# Designing a minibinder against phosphoserine phosphatase 1

The target is phosphoserine phosphatase 1 from Planctomycetaceae, possibly one domain of it. The binder is a 75-residue minibinder, and each variant below changes a few of its residues.

Target sequence: MASILLIHPGCTDYDEQRRIQGRLDLPLSDKGEHQADDLAEMLADAPLEVIYCGPCESARMTADRIAERLDISVVELSGLSNVDQGLWQGMKLEDLQRKNPHVFKQYQETPESICPPEGELAADAKKRIQKSVNKILKGKSPCAIVVPEPLASLIACSLKSERLEFALLNKADKCKDFVEVIRDDDSVFADEEFVTPPASPK

Starting binder sequence: MRYSIGDGMSVEELKEELEKAVDEVLSMGYITPEERESILKDGDIPESFSEEEKKKSILFALFLAQLILKIRSRQ

Co-folded model of the target and the binder:
């Protein structure tokens, strides 16, 4: 059984401004650096074997802070690049919601049914991360995965075999809100080679 | 890195420690009965798993209980 902590990076300036970041690569803000230090302290006794991170700078900086505190390795997985949100990148979330409320709601609730202009389809992003998710599931456990939203939503969906919904902003306030615990469902991860997909309507 | 928790303990001893830790957190009101059942389910590991895998899973559940205590007691 895999035991995974799914962790949001500390804030970038875009997170503080409530702007869609997607594939744009920003460092931690000053607040974000303090959040990464607080996460490392909160997780100081975690029995993690390894930390995986996406390639973006905020995820790497956050993963490095935690790994240094725990004296464990960080493994960067290039396949864990965030969802490319195209022309929405850089926009304030409030402006997208105000200008296109139906599109905004549809992207959160049924992200596979719509794509940001010049962006990446959620279904394609889910497919491309699958190799990285499989590698993590075959790796040492317990582990952590440090990635921003909406990629974290995709990873959670893949691991739990649940319906995909997007959280479009990283949580920015309290360190307890930065960590999601994903525990194995006996039907999903027991003896990987025999797992049957859940029955679903087409 | 800590090496003290779990050293030399059997799977059964670790399960007892998990139940004690979770029940303490419950009695303090930091978790719901539903959360208690969810955490304890992590310690109910199929017999087909190796001793090492069973111990790791129980230790993670213990860490989870301690993390919840740490986070929620600060309120």
């Amino acid at each position: 059984m895999a035991s995974i902590l799914l962790i949001h990076p500390g804030c970038t300036d875009y997170d503080e401004q409530r702007r869609i970041q997607g594939r744009l690569d920003l460092p931690l803000s000053d607040k974000g650096e303090h959040q990464a230090d607080d996460l490392a302290e909160m997780l100081a006794d975690a029995p993690l074997e390894v930390i995986y991170c996406g390639p973006c700078e905020s995820a790497r900086m956050t993963a490095d802070r935690i790994a240094e505190r725990l004296d464990i390795s960080v493994v960067e997985l290039s396949g864990l690049s965030n969802v490319d949100q195209g022309l929405w990148q850089g926009m304030k979330l409030e402006d997208l919601q105000r200008k296109n409320p139906h599109v905004f709601k549809q992207y959160q609730e049924t992200p596979e049914s719509i794509c940001p202009p010049e962006g990446e389809l959620a279904a394609d992003a889910k497919k491309r991360i699958q190799k990285s998710v499989n590698k993590i599931l075959k790796g040492k456990s317990p582990c952590a995965i440090v990635v921003p939203e909406p990629l974290a939503s995709l990873i959670a969906c893949s691991l739990k075999s649940e319906r995909l919904e997007f959280a479009l902003l990283n949580k920015a306030d309290k360190c307890k809100d930065f960590v999601e615990v994903i525990r194995d469902d006996d039907s999903v991860f027991a003896d990987e080679e025999f797992v049957t997909p859940p029955a679903s309507p087409k | 890195m800590r090496y003290s928790i779990g050293d030399g303990m059997s799977v059964e001893e670790l399960k007892e420690e998990l139940e004690k830790a979770v029940d303490e957190v419950l009695s303090m009101g930091y978790i719901t009965p539903e959360e208690r059942e969810s955490i304890l389910k992590d310690g109910d590991i199929p017999e087909s798993f190796s001793e090492e895998e069973k111990k790791k899973s129980i230790l993670f559940a213990l860490f989870l209980a301690q993390l919840i205590l740490k986070i929620r007691s600060r309120q």

## The target site

The patch of target in play mixes greasy and polar surface. Strands contribute Ser3, Leu5, Val181, Arg183, Val188 and Phe189, and a helix adds Met42 and Leu43. Loops supply Met1, the run from Asp45 to Glu49, and the pair Ser141 and Pro142.

Everything here is computed, not measured: the structures are predicted, and each variant is judged on its modelled interface. The starting binder has no trustworthy predicted placement on the target, so its contacts can't be described.

## The loop, helix 2 and the start of helix 3

Is the binding of the binder to the target lower or higher after Pro46 to Lys, Phe49 to Tyr and Leu59 to Pro? Lower, by prediction, so the starting design remains the running best. Positions 46 and 49 sit in the loop before helix 3, and 59 lies within that helix. The variant has no reliable pose either, so contacts can't explain the result. Proline tends to break helices, which may make the change at 59 costly.

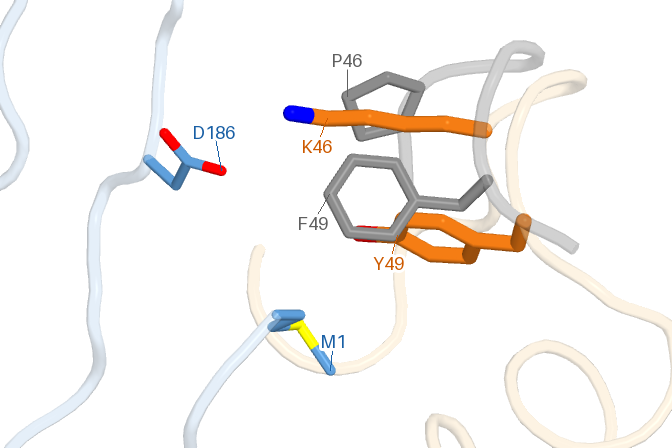
Pro46 to Lys and Phe49 to Tyr, with the old side chains in gray, the new ones in orange and the target's Met1 and Asp186 in blue. These views use one predicted model apiece and draw its polar contacts as dashes; only those that persist from model to model count as bonds in the text.

What happens to binding if we go with Glu35 to Thr and Asp42 to Phe, both in helix 2, plus Ser57 to Glu near the start of helix 3? It improves greatly, the model predicts, and this becomes the running best. There is now a confident pose. The binder's Phe42 rests against the target's Arg183 and Val188, while Glu57 hydrogen-bonds to Ser3 and Ser141 and touches Pro142. Thr35 only grazes Val188. A greasy ring beside a valine and an acid beside two serines are sensible matches, though the three changes share the credit.

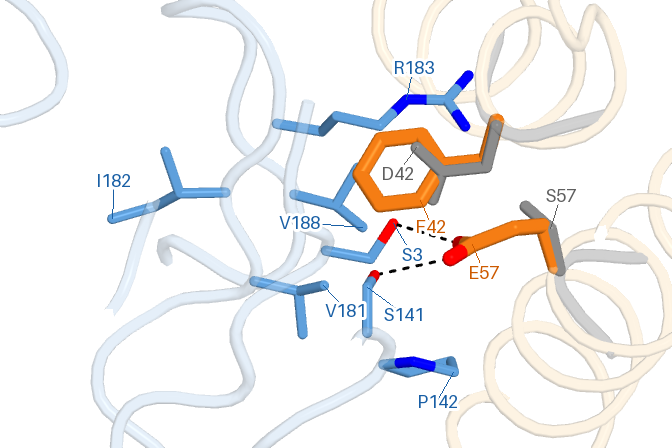
Asp42 to Phe and Ser57 to Glu, the old binder laid onto the new pose, with the target's Ser3, Ser141, Pro142, Val181, Ile182, Arg183 and Val188.

Were the binder to carry Ile45 to Leu, in the loop, and Leu69 to Lys, in helix 3, how would it fare against the target relative to the running best? Likely better, so both changes are carried forward. The direct contacts don't show why: Ile45 lies against the target's Met1, whereas Leu45 only grazes Met1 and Arg183, and residue 69 has no steady contact before or after. Elsewhere, the binder's Thr32 and Thr35 gain hydrogen bonds to the target's Glu193, while Arg72 loses a salt bridge with Asp191. Those new hydrogen bonds may account for some of the gain.

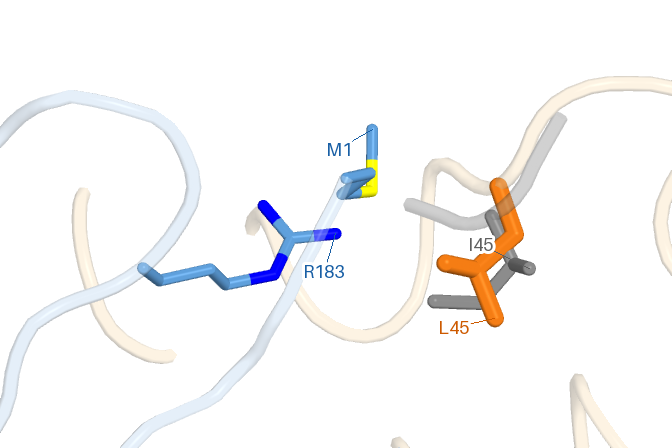
Ile45 to Leu, with the target's Met1 and Arg183.

## The middle of helix 3 and the loop beside Met1

Should Phe63 to Met and Arg72 to Pro, both in helix 3, go into the affinity-maturation round? No; they are predicted to undermine binding badly, and the running best stands. In it, Phe63 nestles among the target's Leu43, Asp45, Ala46 and Pro47, and Arg72 lightly touches Glu193. The variant loses its confident pose altogether. Proline's habit of disrupting helices is one plausible cause, but the loss of the aromatic ring can't be separated from it.

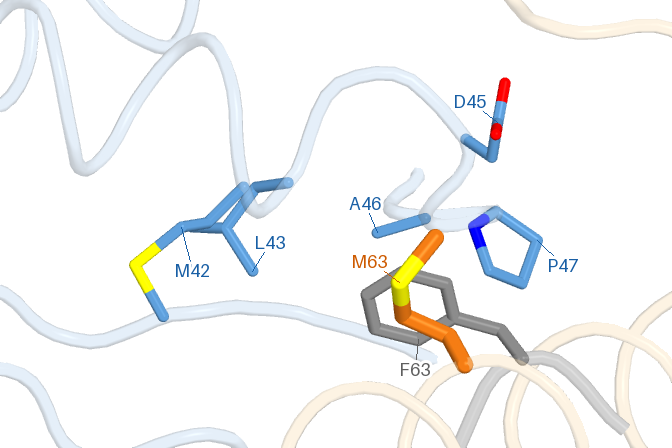
Phe63 to Met, with the target's Met42, Leu43, Asp45, Ala46 and Pro47.

Would you be able to tell me whether Phe49 to Tyr, Glu57 to Gln and Phe63 to His damage the interface between this binder and the target? Yes, binding likely suffers heavily, and the variant is dropped. Tyr49 keeps the contact with the target's Met1 and adds a hydrogen bond to its backbone. Gln57 keeps the bond to Ser3 but loses the one to Ser141. His63 bonds to the backbone of Met42 yet no longer touches Pro47, and the whole pose shifts. Histidine is smaller and more polar than phenylalanine, which may suit this pocket less well.

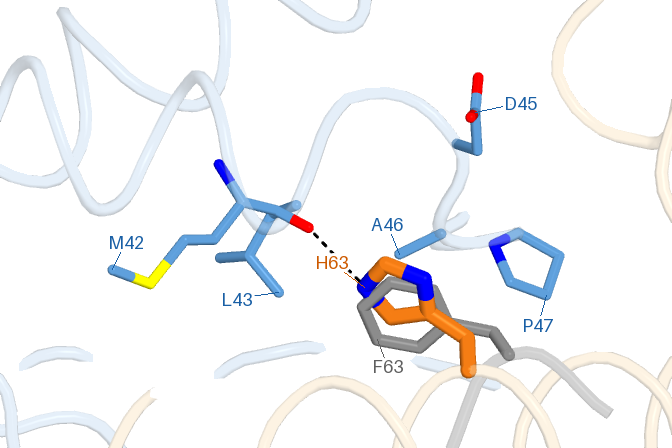
Phe63 to His, with the target's Met42, Leu43, Asp45, Ala46 and Pro47.

True or false: Arg2 to Asn and Leu45 to Pro, both in loops, make the binder a weaker binder of the target? True, it is predicted to become weaker, and the running best holds. Arg2 had lightly touched the target's Asp71, and Asn2 has no steady contact. Pro45 still brushes Arg183 but leaves Met1. Asparagine lacks the positive charge that would favor an aspartate, a modest loss that may contribute.

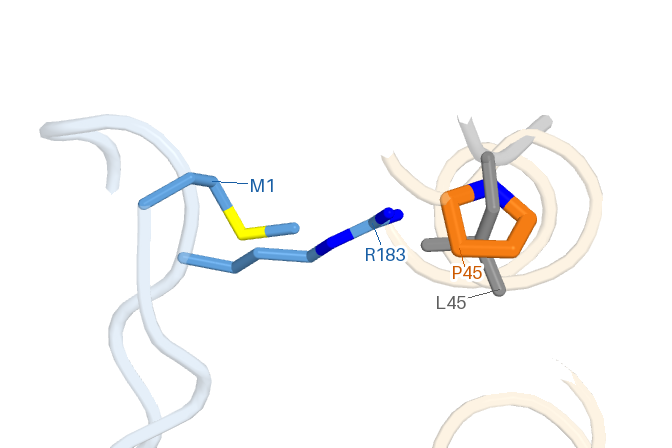
Leu45 to Pro, with the target's Met1 and Arg183.

Is binding lower or higher after Asp44 to Glu, in the loop, with Arg72 to Phe and Gln75 to Met at the binder's tail end? Lower, the model expects, so none is kept. Yet the tail gains greasy contact: Phe72 reaches the target's Phe194, Pro197 and Pro198, and Met75 grazes Phe194 and Val195. Residue 44 has no steady contact in either version. Meanwhile Arg72 no longer meets Glu193, and Thr32 loses its hydrogen bonds to that same residue. Giving up polar partners for Glu193 may outweigh the added greasy surface.

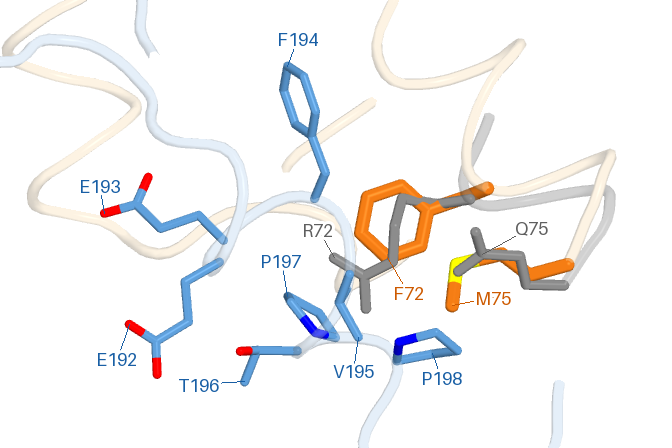
Arg72 to Phe and Gln75 to Met, with the target's Glu192, Glu193, Phe194, Val195, Thr196, Pro197 and Pro198.

## Along helix 3 and back to helix 2

What happens to binding if we go with Lys56 to Tyr, Leu67 to Ala and Ile68 to Val, all in helix 3? It gets much weaker, by prediction, and the running best is unchanged. There, Lys56 forms a salt bridge with the target's Glu49, Leu67 covers Met42 and Phe194, and Ile68 meets Phe189 and Phe194. The variant has no dependable pose. Alanine and valine are smaller than the residues they replace, so lost greasy surface is a fair suspect, as is the lost charge at 56.

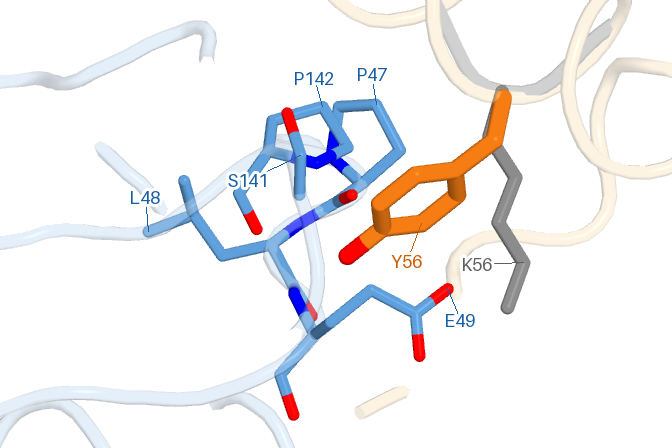
Lys56 to Tyr, the variant laid onto the earlier design's pose, with the target's Pro47, Leu48, Glu49, Ser141 and Pro142.

Were the binder to carry Ile31 to Asn, in a loop, Lys41 to Gly, in helix 2, and Phe63 to Leu, in helix 3, how would it fare against the target relative to the running best? Likely far worse, so all three are set aside. Ile31 had rested on the target's Glu193, Lys41 had made a backbone hydrogen bond to Arg183, and Phe63 had filled its usual pocket. No confident pose survives. Glycine adds flexibility to a helix, which may loosen the Arg183 contact, but three changes together leave the cause open.

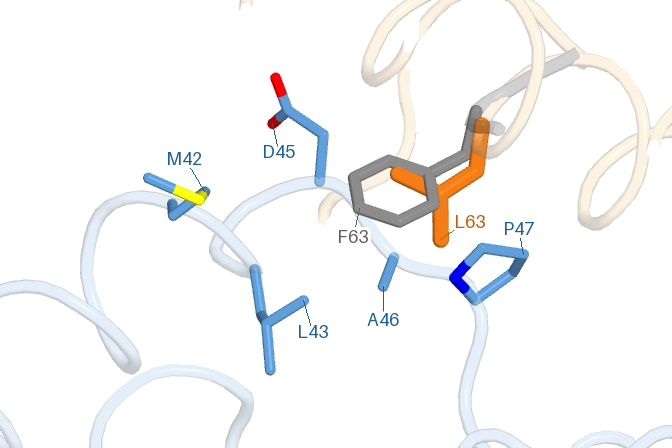
Phe63 to Leu, the variant laid onto the earlier design's pose, with the target's Met42, Leu43, Asp45, Ala46 and Pro47.

Should Phe63 to Tyr and Leu67 to Tyr go into the affinity-maturation round? No; they seem to undermine predicted binding, and the running best stays. This is a puzzle locally. Tyr63 keeps all four of phenylalanine's contacts and adds a hydrogen bond to the backbone of the target's Met42. Tyr67 keeps Met42, trades Phe194 for Phe189 and hydrogen-bonds to Asp191. The visible losses are elsewhere: Thr32 gives up its hydrogen bonds to Glu193, and Thr35 its contact with Phe189. Fitting in the bulkier Tyr67 may be what disturbs them.

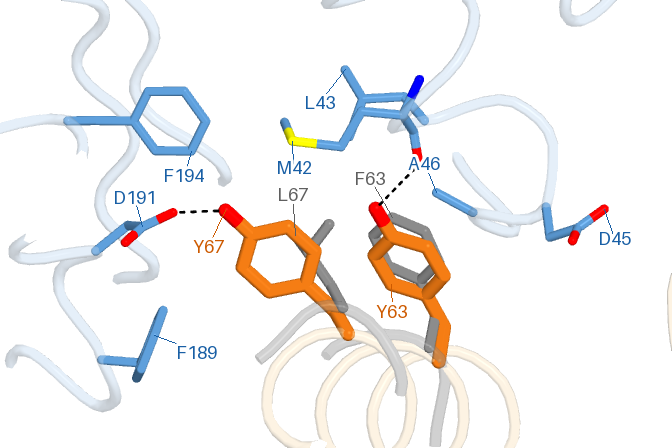
Phe63 to Tyr and Leu67 to Tyr, with the target's Met42, Leu43, Asp45, Ala46, Phe189, Asp191 and Phe194.

Would you be able to tell me whether Phe42 to Gln, in helix 2, and Leu45 to Glu, in the loop, damage the interface? Yes, binding likely suffers severely, and neither change is kept. Glu45 touches the target's Met1 and gains a salt bridge with Arg183, while Gln42 still touches Arg183 but loses Val188. The pose shifts, and the hydrogen bonds from Thr32 and Thr35 to Glu193 vanish. A polar glutamine is a poor match for valine, and the new salt bridge evidently doesn't compensate in the model.

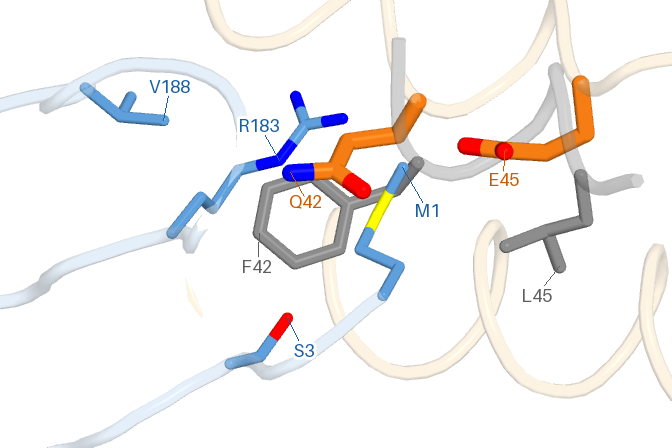
Phe42 to Gln and Leu45 to Glu, with the target's Met1, Ser3, Arg183 and Val188.

True or false: Phe63 to Leu and Ile71 to Val, both in helix 3, make the binder a weaker binder of the target? True, much weaker by prediction, and the running best remains. Leu63 keeps the target's Leu43 and Ala46 but loses Asp45 and Pro47. Val71 swaps contacts with Met42 and Val195 for a light touch on Phe194. The pose shifts as well. Both replacements are smaller, so the interface may simply be less well filled.

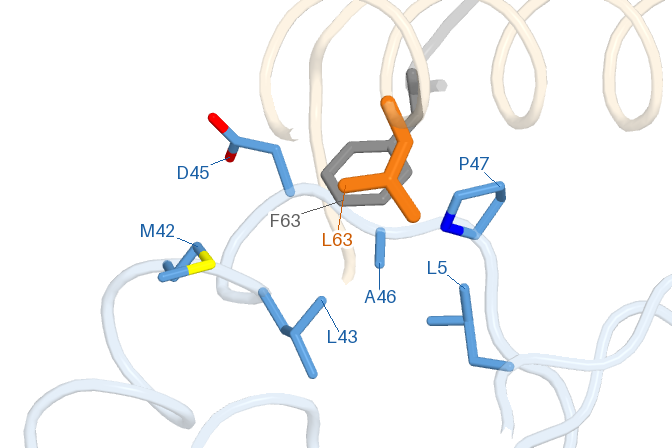
Phe63 to Leu, with the target's Leu5, Met42, Leu43, Asp45, Ala46 and Pro47.

## Around the target's Glu49

Is binding lower or higher after Glu47 to Asp, in the loop, and Lys56 to Ile, near the start of helix 3? Higher, the model predicts, and this becomes the running best. Residue 47 has no steady contact either way. Lys56 had a salt bridge with the target's Glu49; Ile56 gives that up but touches Pro47, Glu49 and Pro142. The binder's Arg2 now makes a salt bridge with Glu49 instead. A greasy side chain suits the two prolines, which may explain the gain.

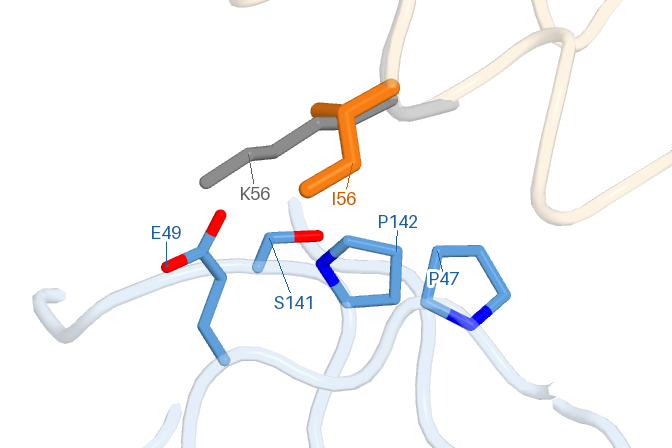
Lys56 to Ile, with the target's Pro47, Glu49, Ser141 and Pro142.

What happens to binding if we go with Phe63 to Arg, Ile68 to Val and Arg74 to Asn, all in helix 3? It gets far weaker, by prediction, and the running best stays put. The confident pose disappears, and with it Phe63's pocket and Ile68's contact with the target's Phe189. Arg74 had no steady contact to lose. A charged arginine is a poor stand-in for phenylalanine beside leucine, alanine and proline, though the smaller valine may also contribute.

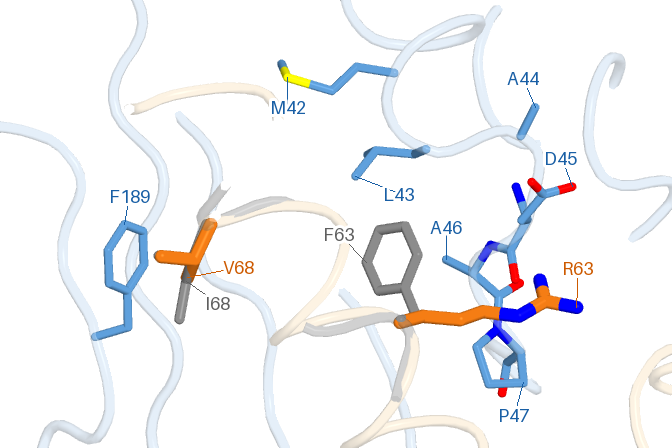
Phe63 to Arg and Ile68 to Val, the variant laid onto the earlier design's pose, with the target's Met42, Leu43, Ala44, Asp45, Ala46, Pro47 and Phe189.

Were the binder to carry Arg2 to Lys, in the loop near its start, and Phe63 to Leu, in helix 3, how would it fare against the target relative to the running best? Likely far worse, so neither is adopted. Lys2 keeps the positive charge but leaves the target's Glu49 and only grazes Leu70. Leu63 again keeps Leu43 and Ala46 while losing Asp45 and Pro47. As the pose shifts, Glu57 loses Ser141 and Pro142. The smaller side chain at 63 may be part of the trouble.

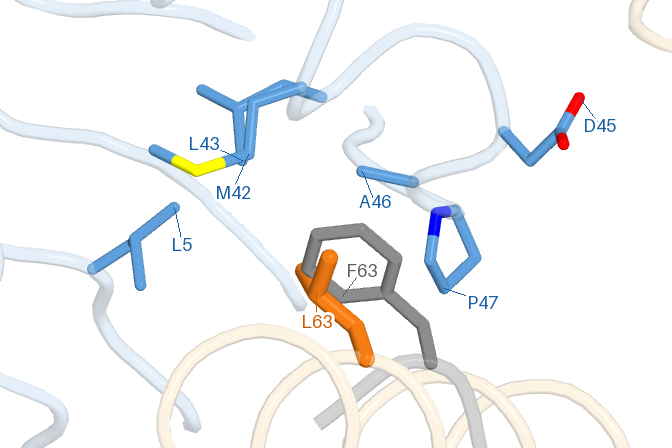
Phe63 to Leu, with the target's Leu5, Met42, Leu43, Asp45, Ala46 and Pro47.

Should Asp44 to Phe, in the loop, with Leu59 to His and Lys70 to Asn, in helix 3, go into the affinity-maturation round? No; predicted binding drops, and the running best is kept. The contacts explain little. Residues 44 and 70 have no steady contact before or after, and His59 grazes the target's Pro47 just as Leu59 did. The one recorded loss is Ile56's contact with Pro47.

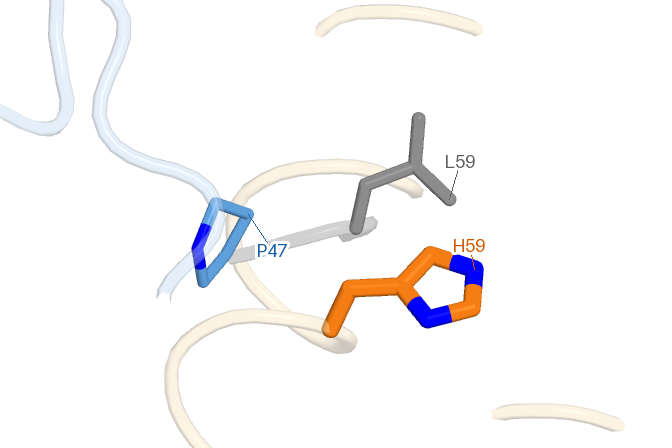
Leu59 to His, with the target's Pro47.

Would you be able to tell me whether Ile56 to Trp, Glu57 to Leu and Ile68 to Val, all in helix 3, damage the interface? Yes, binding likely suffers badly, and the running best stands. The confident pose is gone, along with Ile56's contacts with the target's Pro47, Glu49 and Pro142, Glu57's hydrogen bonds to Ser3 and Ser141, and Ile68's contact with Phe189. Leucine's side chain can't form hydrogen bonds, a likely handicap beside two serines, but the three effects can't be separated.

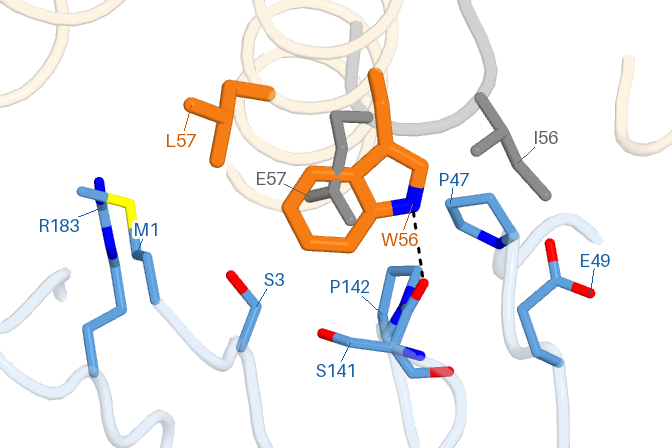
Ile56 to Trp and Glu57 to Leu, with the target's Met1, Ser3, Pro47, Glu49, Ser141, Pro142 and Arg183.

## The final design

The overall best is the variant that brought in Asp47 and Ile56. It carries seven changes from the start: Glu35 to Thr, Asp42 to Phe, Ile45 to Leu, Glu47 to Asp, Lys56 to Ile, Ser57 to Glu and Leu69 to Lys. It is predicted to bind far better than the starting design, with a confident modelled interface.

Final binder sequence: MRYSIGDGMSVEELKEELEKAVDEVLSMGYITPETRESILKFGDLPDSFSEEEKKIEILFALFLAQLIKKIRSRQ

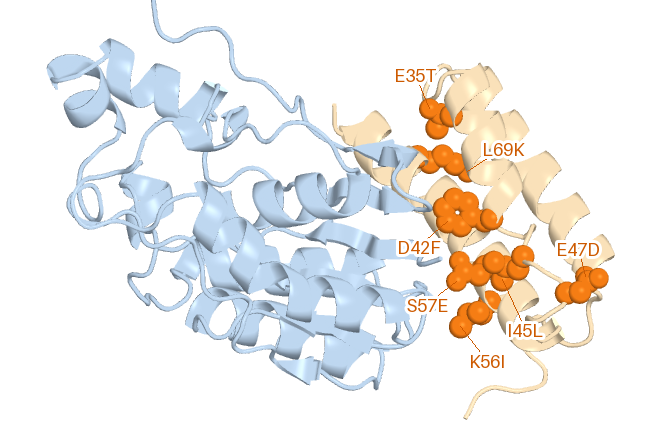
The whole final complex, target in pale blue and binder in pale orange, with the side chains that differ from the start shown as orange spheres.

## What this target wants from a binder

The predictions favor a greasy face on helix 3. Phe63 sits at its center, against the target's Leu43, Asp45, Ala46 and Pro47. Met, His, Leu, Tyr and Arg all fared worse there, Tyr less severely than the rest, though always alongside other changes. Nearby, Leu67 and Ile68 cover Met42 and Phe189. Trimming Ile68 to Val appeared only in variants that lost their pose, again never alone.

At the start of that helix, position 56 favors a mid-sized greasy residue beside Pro47 and Pro142; Ile did better than Lys, while variants with Tyr or Trp did much worse. Position 57 favors an acid that can hydrogen-bond to Ser3 and Ser141. In helix 2, an aromatic residue at 42 suits Val188 and Arg183. In the loops, Leu45 looks preferable to Pro or Glu near Met1, and Arg2 is well placed to pair with Glu49.

The predictions caution against proline within helix 3, polar or charged replacements in the greasy pocket, and trading away Glu57. They also warn that a new hydrogen bond or salt bridge is no guarantee of improvement if contacts elsewhere give way. Because changes always came in groups, these are well-supported leads rather than isolated effects.